Biochemist: The target is a nuclear transport factor 2 family protein from Sphingomonadales: MSEATEVLADLYGAFAAGDGERLGALLGNTHWVEASGGPYGGTYRGFGEVAANVFGPIGNDVGDFSAKPDSIAPVGDDAALALGFYRGTTANGPIEIRFAHLAHVADGAIVRFEQFTDTHQWQQATAS

The starting minibinder is: VSVETLTMREVVEKLVEAAPEMARLNPDHREVNRYYLALAQSVVDGQLDEARALLREMYRRLAELRAAHEEARRRQ

Predicted structure:
């Protein structure tokens, strides 16, 4: 089991638990890329920006939100790739949207994160 | 560059390198997202030959998008 797969798994656990202290430790120096074309698309640096531009807005838009991986594999010595589904309920109905997340890990923290997802489904879900 | 010699890590690196340009040039995000998610599935499944094949298709599609963008710019 690589450090990178364990750290990426930790991210999902910390998010599910609402553990802001652990999220801050994992993402304090991250370079987070939310998929272009989606409602939260952009590049964000550090936990504060990710929380303000990704976690917060998703929480406002999606009730009972979850991001749960169904597989995580190592990529080289310092990265991991996870596949899973976003789930929850929006004003436009329930969602089940596939994601892939690539994380690069150093010193027990996520130094880079890339989201790949169906941004069309996200745009439909969050449309007014 | 020859996709046939890439390791899985290198395939992933090439995906990340291509993503910003594909997102910028691809008005049909569903197509681009399908390439990314299929490639990612190949990676987690350890299917290197499939991952390489998907990367080749993605490069071919990127070349088509670049050509379409250049043509649209000339008609400006």
């Amino acid at each position: 089991m690589s450090e990178a797969t364990e750290v990426l798994a930790d991210l999902y656990g910390a998010f599910a638990a609402g553990d802001g202290e652990r999220l801050g430790a994992l993402l304090g120096n991250t370079h987070w890329v939310e998929a272009s074309g989606g409602p939260y698309g952009g590049t964000y640096r550090g936990f504060g920006e990710v929380a303000a531009n990704v976690f917060g807005p998703i929480g406002n838009d999606v009730g009972d939100f979850s991001a749960k991986p169904d597989s995580i594999a190592p990529v080289g010595d310092d990265a991991a790739l996870a596949l899973g589904f976003y789930r929850g309920t929006t004003a436009n109905g329930p969602i089940e949207i596939r994601f892939a997340h690539l994380a690069h890990v150093a010193d027990g923290a996520i130094v880079r994160f890339e989201q790949f997802t169906d941004t069309h489904q996200w745009q439909q879900a969050t449309a007014s | 560059v020859s996709v046939e010699t890439l390791t899985m890590r290198e395939v992933v690196e090439k995906l990340v390198e291509a993503a910003p340009e594909m997102a910028r040039l691809n008005p049909d995000h569903r197509e681009v997202n399908r390439y990314y998610l299929a490639l990612a599935q190949s990676v987690v499944d350890g299917q290197l030959d499939e991952a390489r094949a998907l990367l080749r298709e993605m490069y071919r599609r990127l070349a088509e998008l670049r050509a379409a963008h250049e043509e649209a710019r000339r008609r400006q």

Where do they meet?

Structural biologist: The binder's first two helices lie against the target's strands. There the target offers hydrophobic Ala73, Val75, Leu81, Leu83, Leu102 and Phe116, alongside charged Arg98 and Glu114 and a polar stretch from Thr117 to His120. All structures and binding outcomes here are computed predictions, not measurements.

Biochemist: The first step makes H29G and A40G in the binder. What does that do to affinity?

Structural biologist: It greatly reduces predicted affinity. In helix 2, His29 loses its contact with target Gly37 and its hydrogen bond to target Thr119, while position 40 now only grazes target Leu81. Glycines may also destabilize the helix. The starting design remains the parent, meaning the best so far, on which each step builds.

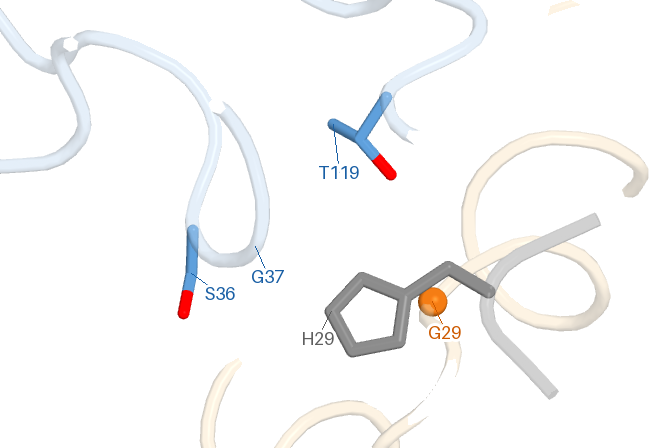
H29G beside target Ser36, Gly37 and Thr119, with the old side chain gray, the new orange and target residues blue. Only one of the repeated predictions is pictured each time, with dashes for its possible hydrogen bonds; the text goes by what most predictions agree on, which may be fewer bonds.

Biochemist: Do R9A and V16S weaken the interaction?

Structural biologist: No, the modelled interaction tightens, and both carry forward. In helix 1, Ala9 still touches target Val75 but gives up arginine's salt bridge to target Asp78. Ser16 hydrogen-bonds to target Glu114, where valine merely rested. A hydroxyl plausibly suits that carboxylate better, though neither substitution is tested alone.

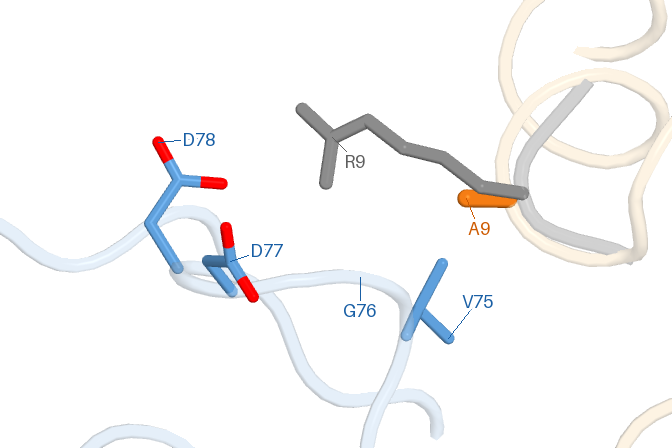
R9A beside target Val75 and Asp78.

Biochemist: Are R30T and Q41I expected to enhance or reduce affinity?

Structural biologist: They are expected to reduce it sharply, so the parent stays. Helix 2 loses two hydrogen bonds, from Arg30 to target His120 and from Gln41 to target Arg98. Both shorter, branched replacements scarcely reach the target.

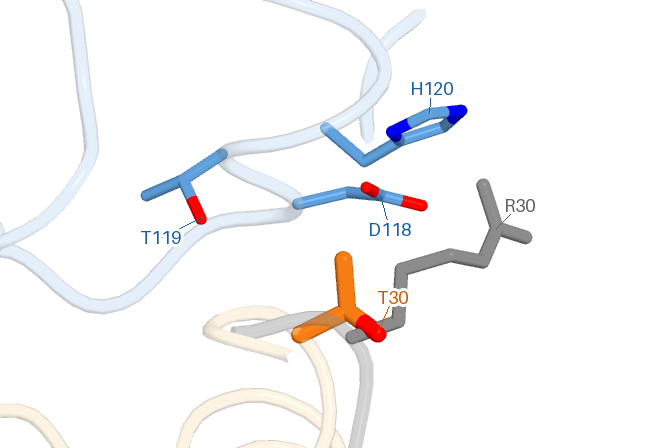
R30T beside target Asp118, Thr119 and His120.

Biochemist: True or false: the A23S, N33D variant binds less tightly than the parent.

Structural biologist: False; it is predicted to bind more tightly and becomes the parent. Position 23 in helix 1 only brushes target Ser36 either way. In helix 2, Asp33 keeps asparagine's hydrogen bond to target Thr119 and moves its backbone bond from target Thr117 to Thr119. Carboxylates are good acceptors, which may outweigh repulsion from nearby target Asp118, but Ser23 could also contribute.

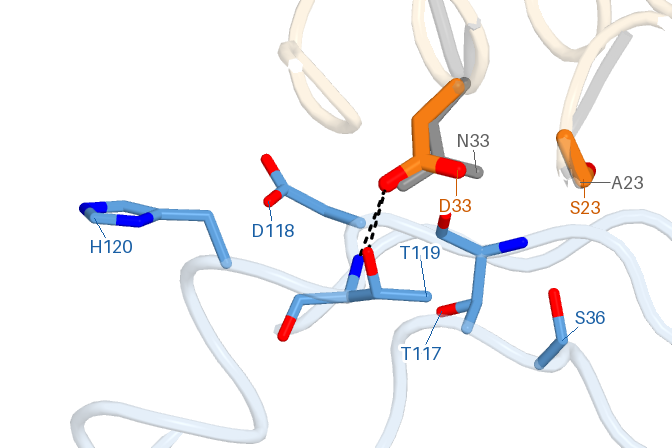
N33D and A23S with target Ser36 and Thr117 through His120.

Biochemist: Rank L15W with L37Y against the parent. Which binds more strongly?

Structural biologist: The parent, by a wide predicted margin. Trp15 in helix 1 keeps target Phe116 and adds Leu81. But Tyr37 in helix 2 loses leucine's contact with target Thr117, and binder Gln41 loses its bond to target Arg98. The larger rings may disturb how the helices sit.

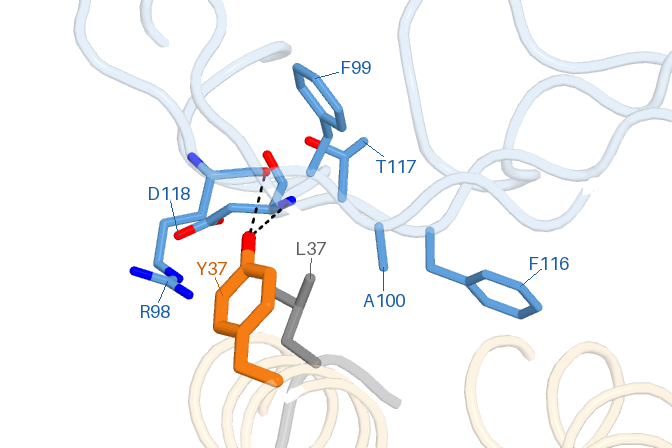
L37Y beside target Arg98, Phe99 and Thr117.

Biochemist: Do Y36F and L37F favour or disfavour binding?

Structural biologist: They strongly disfavour it in the prediction and are dropped. Phe36 still meets target Phe116, and Phe37 adds target Ala100 and Phe116 to leucine's contacts, while binder Asp33 loses packing against target Thr119. The contacts don't readily explain so large a loss.

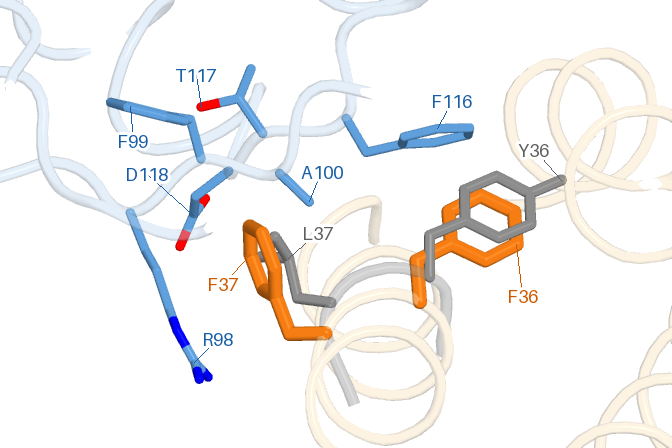
L37F and Y36F near target Arg98, Ala100, Phe116 and Thr117.

Biochemist: What do D33M, Q41I and V44N do to affinity?

Structural biologist: Predicted affinity falls steeply, and the binder cannot be placed reliably, so its new contacts are unknown. Methionine and isoleucine cannot reproduce the parent's hydrogen bonds to target Thr119 and Arg98. Asparagine also puts a polar group where Val44, in helix 2, meets hydrophobic target Ala73, Leu81 and Leu83.

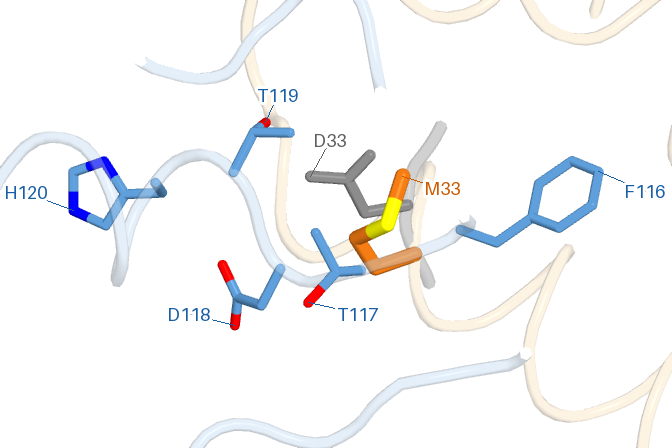
D33M with target Phe116 through His120.

Biochemist: Do S23N, D33T and Q41L weaken the interaction?

Structural biologist: Yes, severely in the model, and again the binding arrangement is uncertain. Ser23 has little contact to lose, so I suspect the removal of Asp33 and Gln41, which bond to target Thr119 and Arg98. Their effects can't be separated.

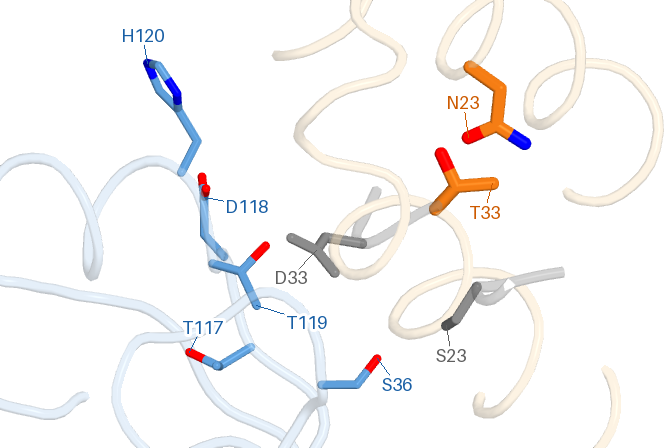
D33T and S23N with target Ser36 and Thr117 through His120.

Biochemist: Should D33T with L37E enhance or reduce affinity?

Structural biologist: A large reduction is expected. Glu37 forms a salt bridge with target Arg98 but gives up leucine's contacts with target Phe99 and Thr117. Thr33 touches only target Asp118, losing both bonds to Thr119. The salt bridge and new bonds from binder Tyr36 to the target backbone apparently don't compensate.

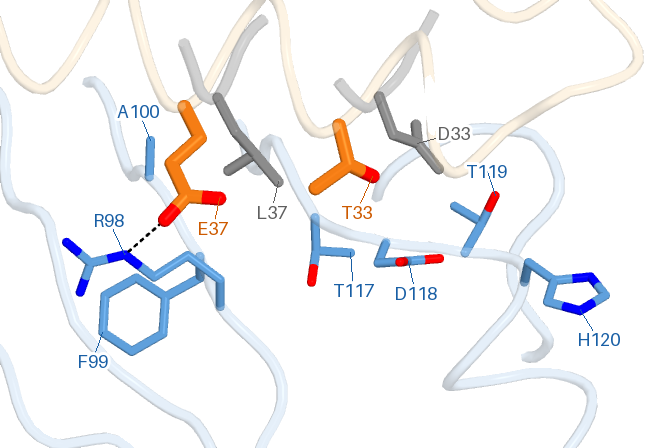
D33T and L37E near target Arg98, Phe99, Asp118 and Thr119.

Biochemist: True or false: R30H with A40I binds less tightly than the parent.

Structural biologist: False; computed binding is roughly equal, and the parent stays. His30 hardly reaches target His120, which arginine lies against, while Ile40 extends beyond target Leu81 to Leu83, Ala100 and Phe116. A loss and a gain may cancel, or both may matter little.

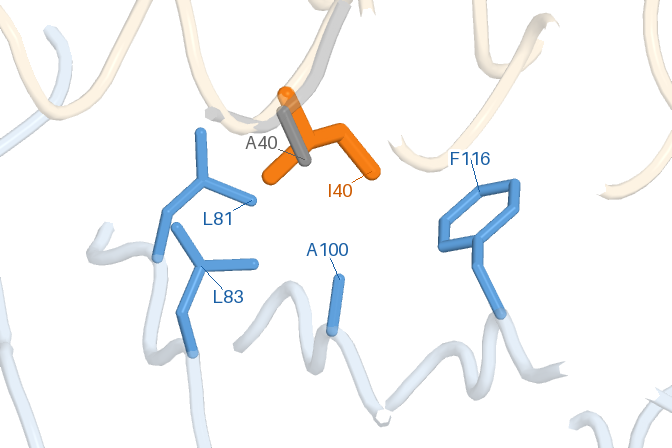
A40I among target Leu81, Leu83, Ala100 and Phe116.

Biochemist: Which binds more strongly, the parent or a variant with S23P, R30M and A40T?

Structural biologist: The parent is predicted to. Pro23 still only skims target Ser36, Met30 keeps target His120, and Thr40 adds target Ala100 to Leu81. Those contacts don't explain the decline. Proline may strain helix 1, or threonine's hydroxyl may sit poorly among hydrophobic neighbours.

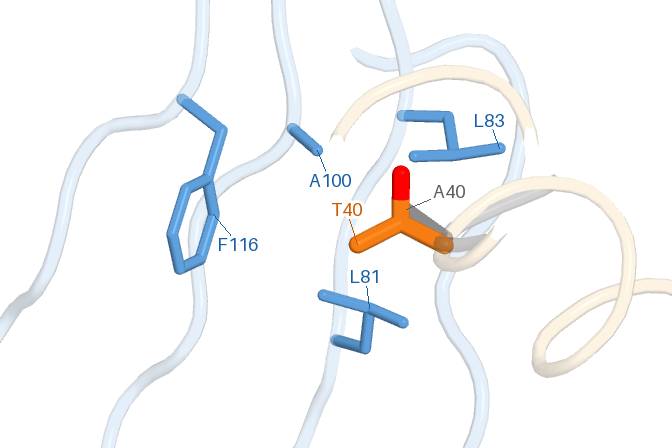
A40T among target Leu81, Leu83, Ala100 and Phe116.

Biochemist: Do R30F and D33R favour or disfavour binding?

Structural biologist: They heavily disfavour modelled binding. Phe30 retains target His120. Arg33 gains a salt bridge to target Asp118 and still bonds to Thr119, but no longer to its backbone. Binder His29 and Leu37 lose target Gly37 and Thr117 respectively, suggesting that the new side chains shift helix 2.

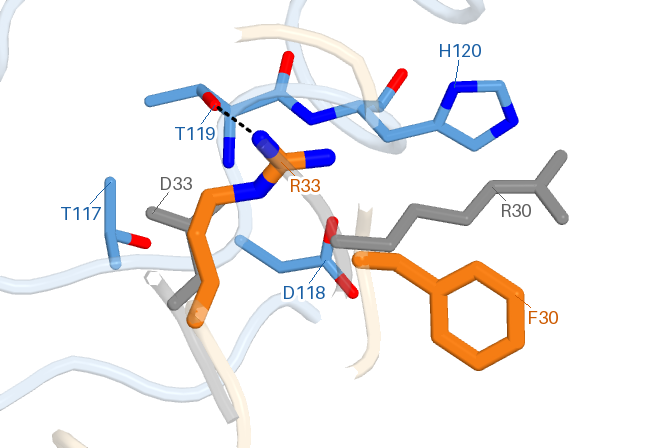
D33R and R30F beside target Asp118, Thr119 and His120.

Biochemist: What happens to affinity with A19I, D33R and V44I?

Structural biologist: It is predicted to drop. Ile19 in helix 1 reaches target Phe116 better than alanine does, but Arg33 trades both bonds to target Thr119 for a salt bridge with Asp118. Ile44 leaves valine's hydrophobic patch for target Ser71 and Ile72. Binder Leu15 also loses target Phe116, and Ser16 its bond to target Glu114, so the cost may be spread widely.

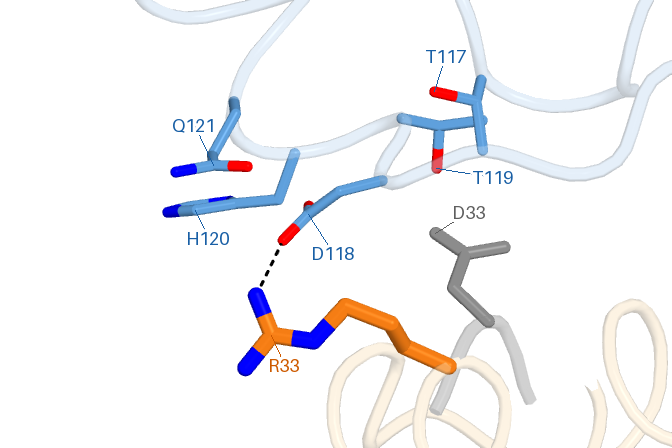
D33R beside target Thr117 through Gln121.

Biochemist: Do A9T, D33R and V44F weaken the interaction?

Structural biologist: Yes, the predicted weakening is large, with no trustworthy placement to read contacts from. Arginine may disrupt Asp33's bonding to target Thr119, and phenylalanine may be too bulky for Val44's patch. Whether Thr9 keeps target Val75 is unknown.

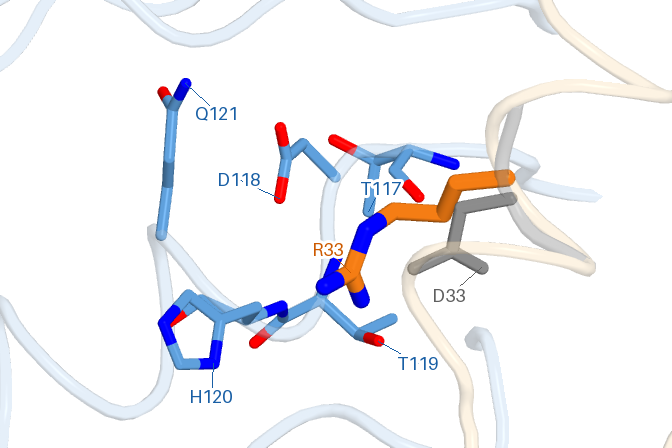
D33R near target Thr117 through Gln121, with the variant laid onto the parent's pose.

Biochemist: Are V12L, A19R and Y36F expected to enhance or reduce affinity?

Structural biologist: Neither is expected, so the parent stays. In helix 1, Leu12 adds target Leu81 to Val75 and Leu102. Arg19 reaches much further than alanine, pairing with target Glu114, bonding to target Gln115's backbone and lying against target Phe116, which binder Phe36 also still touches. These extra contacts bring no evident net gain. Since Y36F is tolerated here, L37F looks the likelier culprit in their earlier pairing.

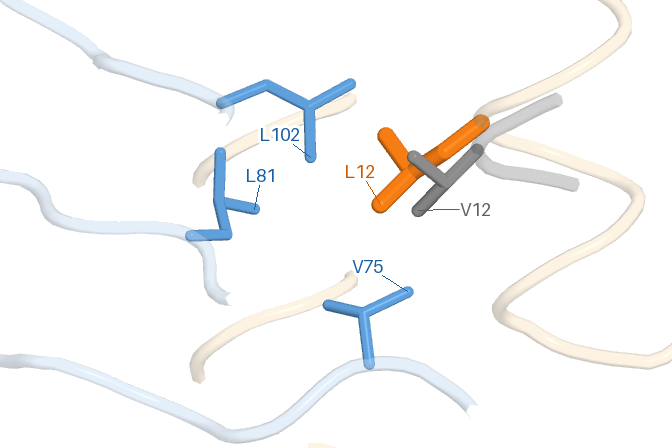
V12L among target Val75, Leu81 and Leu102.

Biochemist: True or false: A9L, S16L and Q47D together bind less tightly than the parent.

Structural biologist: True, far less tightly in the prediction. Leu9 keeps target Val75, and binder loop position 47 has no lasting target contact before or after. Leu16 exchanges serine's hydrogen bond to target Glu114 for contact with target Phe116. That is the most visible change, though not a proven cause.

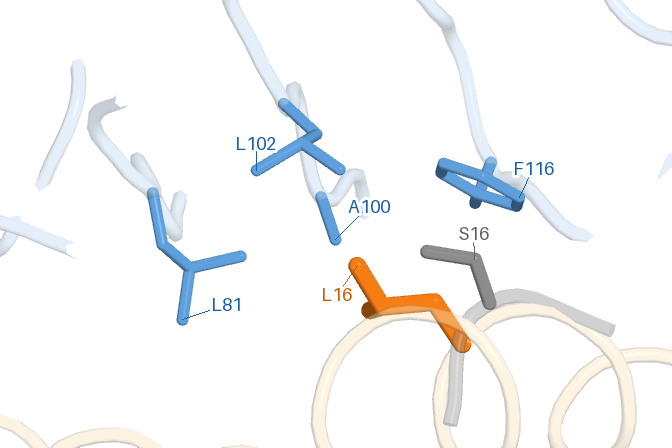
S16L near target Leu81, Ala100, Leu102 and Phe116, with the old binder laid onto the new pose.

Biochemist: How does the A9E, H29N, L54V variant rank against the parent?

Structural biologist: It appears stronger in the model and becomes the parent. Glu9 adds target Gly76 to Val75. Asn29 only grazes target Gly37, where histidine rested, and position 54 in helix 3 makes no consistent target contact either way. Binder Asp33 stops pressing against target Asp118, possibly easing repulsion, but no single substitution can take the credit.

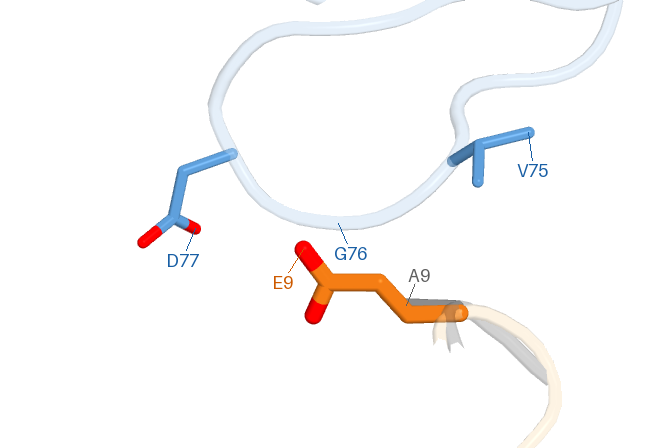
A9E beside target Val75, Gly76 and Asp77.

Biochemist: Do N29D and R30P favour or disfavour binding?

Structural biologist: They strongly disfavour predicted binding and are dropped. The binder sits differently, with neither position holding on to the target, so Arg30's contact with target His120 disappears. Proline may distort helix 2, and Asp29 adds negative charge near binder Asp33.

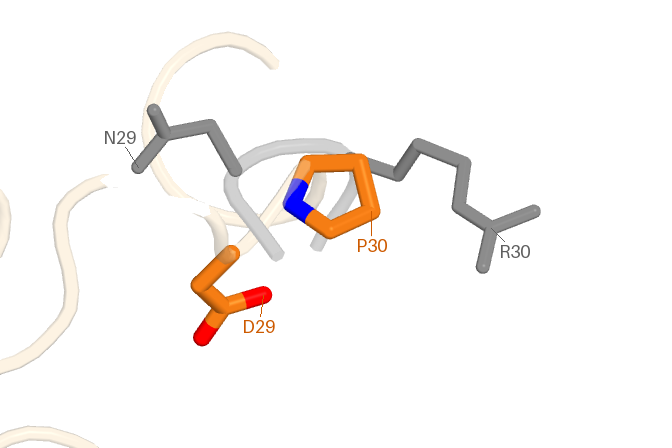
R30P and N29D, with the old binder laid onto the new pose and no target residue close enough to draw.

Biochemist: Which design is best overall?

Structural biologist: The one carrying R9E, V16S, A23S, H29N, N33D and L54V relative to the start. It is predicted to bind far better, with a confidently modelled interface: VSVETLTMEEVVEKLSEAAPEMSRLNPDNREVDRYYLALAQSVVDGQLDEARAVLREMYRRLAELRAAHEEARRRQ

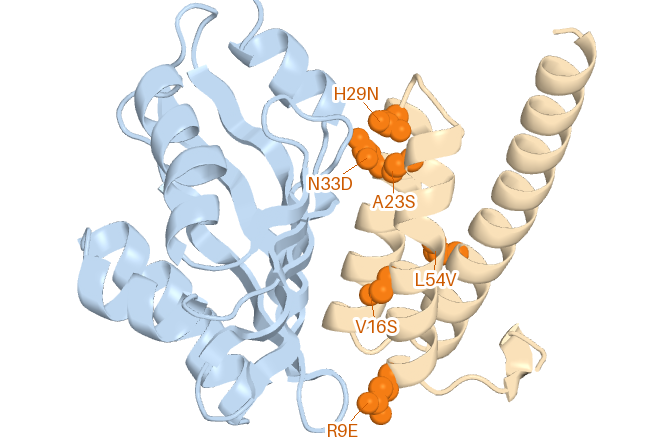
The final complex, with the target pale blue, the binder pale orange and side chains that differ from the start as orange spheres.

Biochemist: So what does this target want from a binder?

Structural biologist: The predictions favour a hydrophobic face of mostly modest side chains. Binder Val12 covers target Val75 and Leu102, while binder Leu15 and Tyr36 meet target Phe116. Binder Leu37 fits against target Arg98 through Ala100 and Thr117, and binder Ala40, Val43 and Val44 cover the patch around target Leu81.

Around that face, they favour specific hydrogen bonds: serine at 16 for target Glu114, aspartate at 33 for target Thr119, and glutamine at 41 for target Arg98. Binder Glu9 and Arg30 add contacts with target Val75 and His120 respectively, and positions 12, 19 and 40 can accept larger residues in some combinations.

They disfavour variants that replace those three hydrogen-bonding residues or Val44, put a ring or charge at 37, or introduce glycine or proline into the helices. Each of those substitutions comes with others, so individual blame is an inference. Extra contacts or a new salt bridge do not reliably improve predicted binding.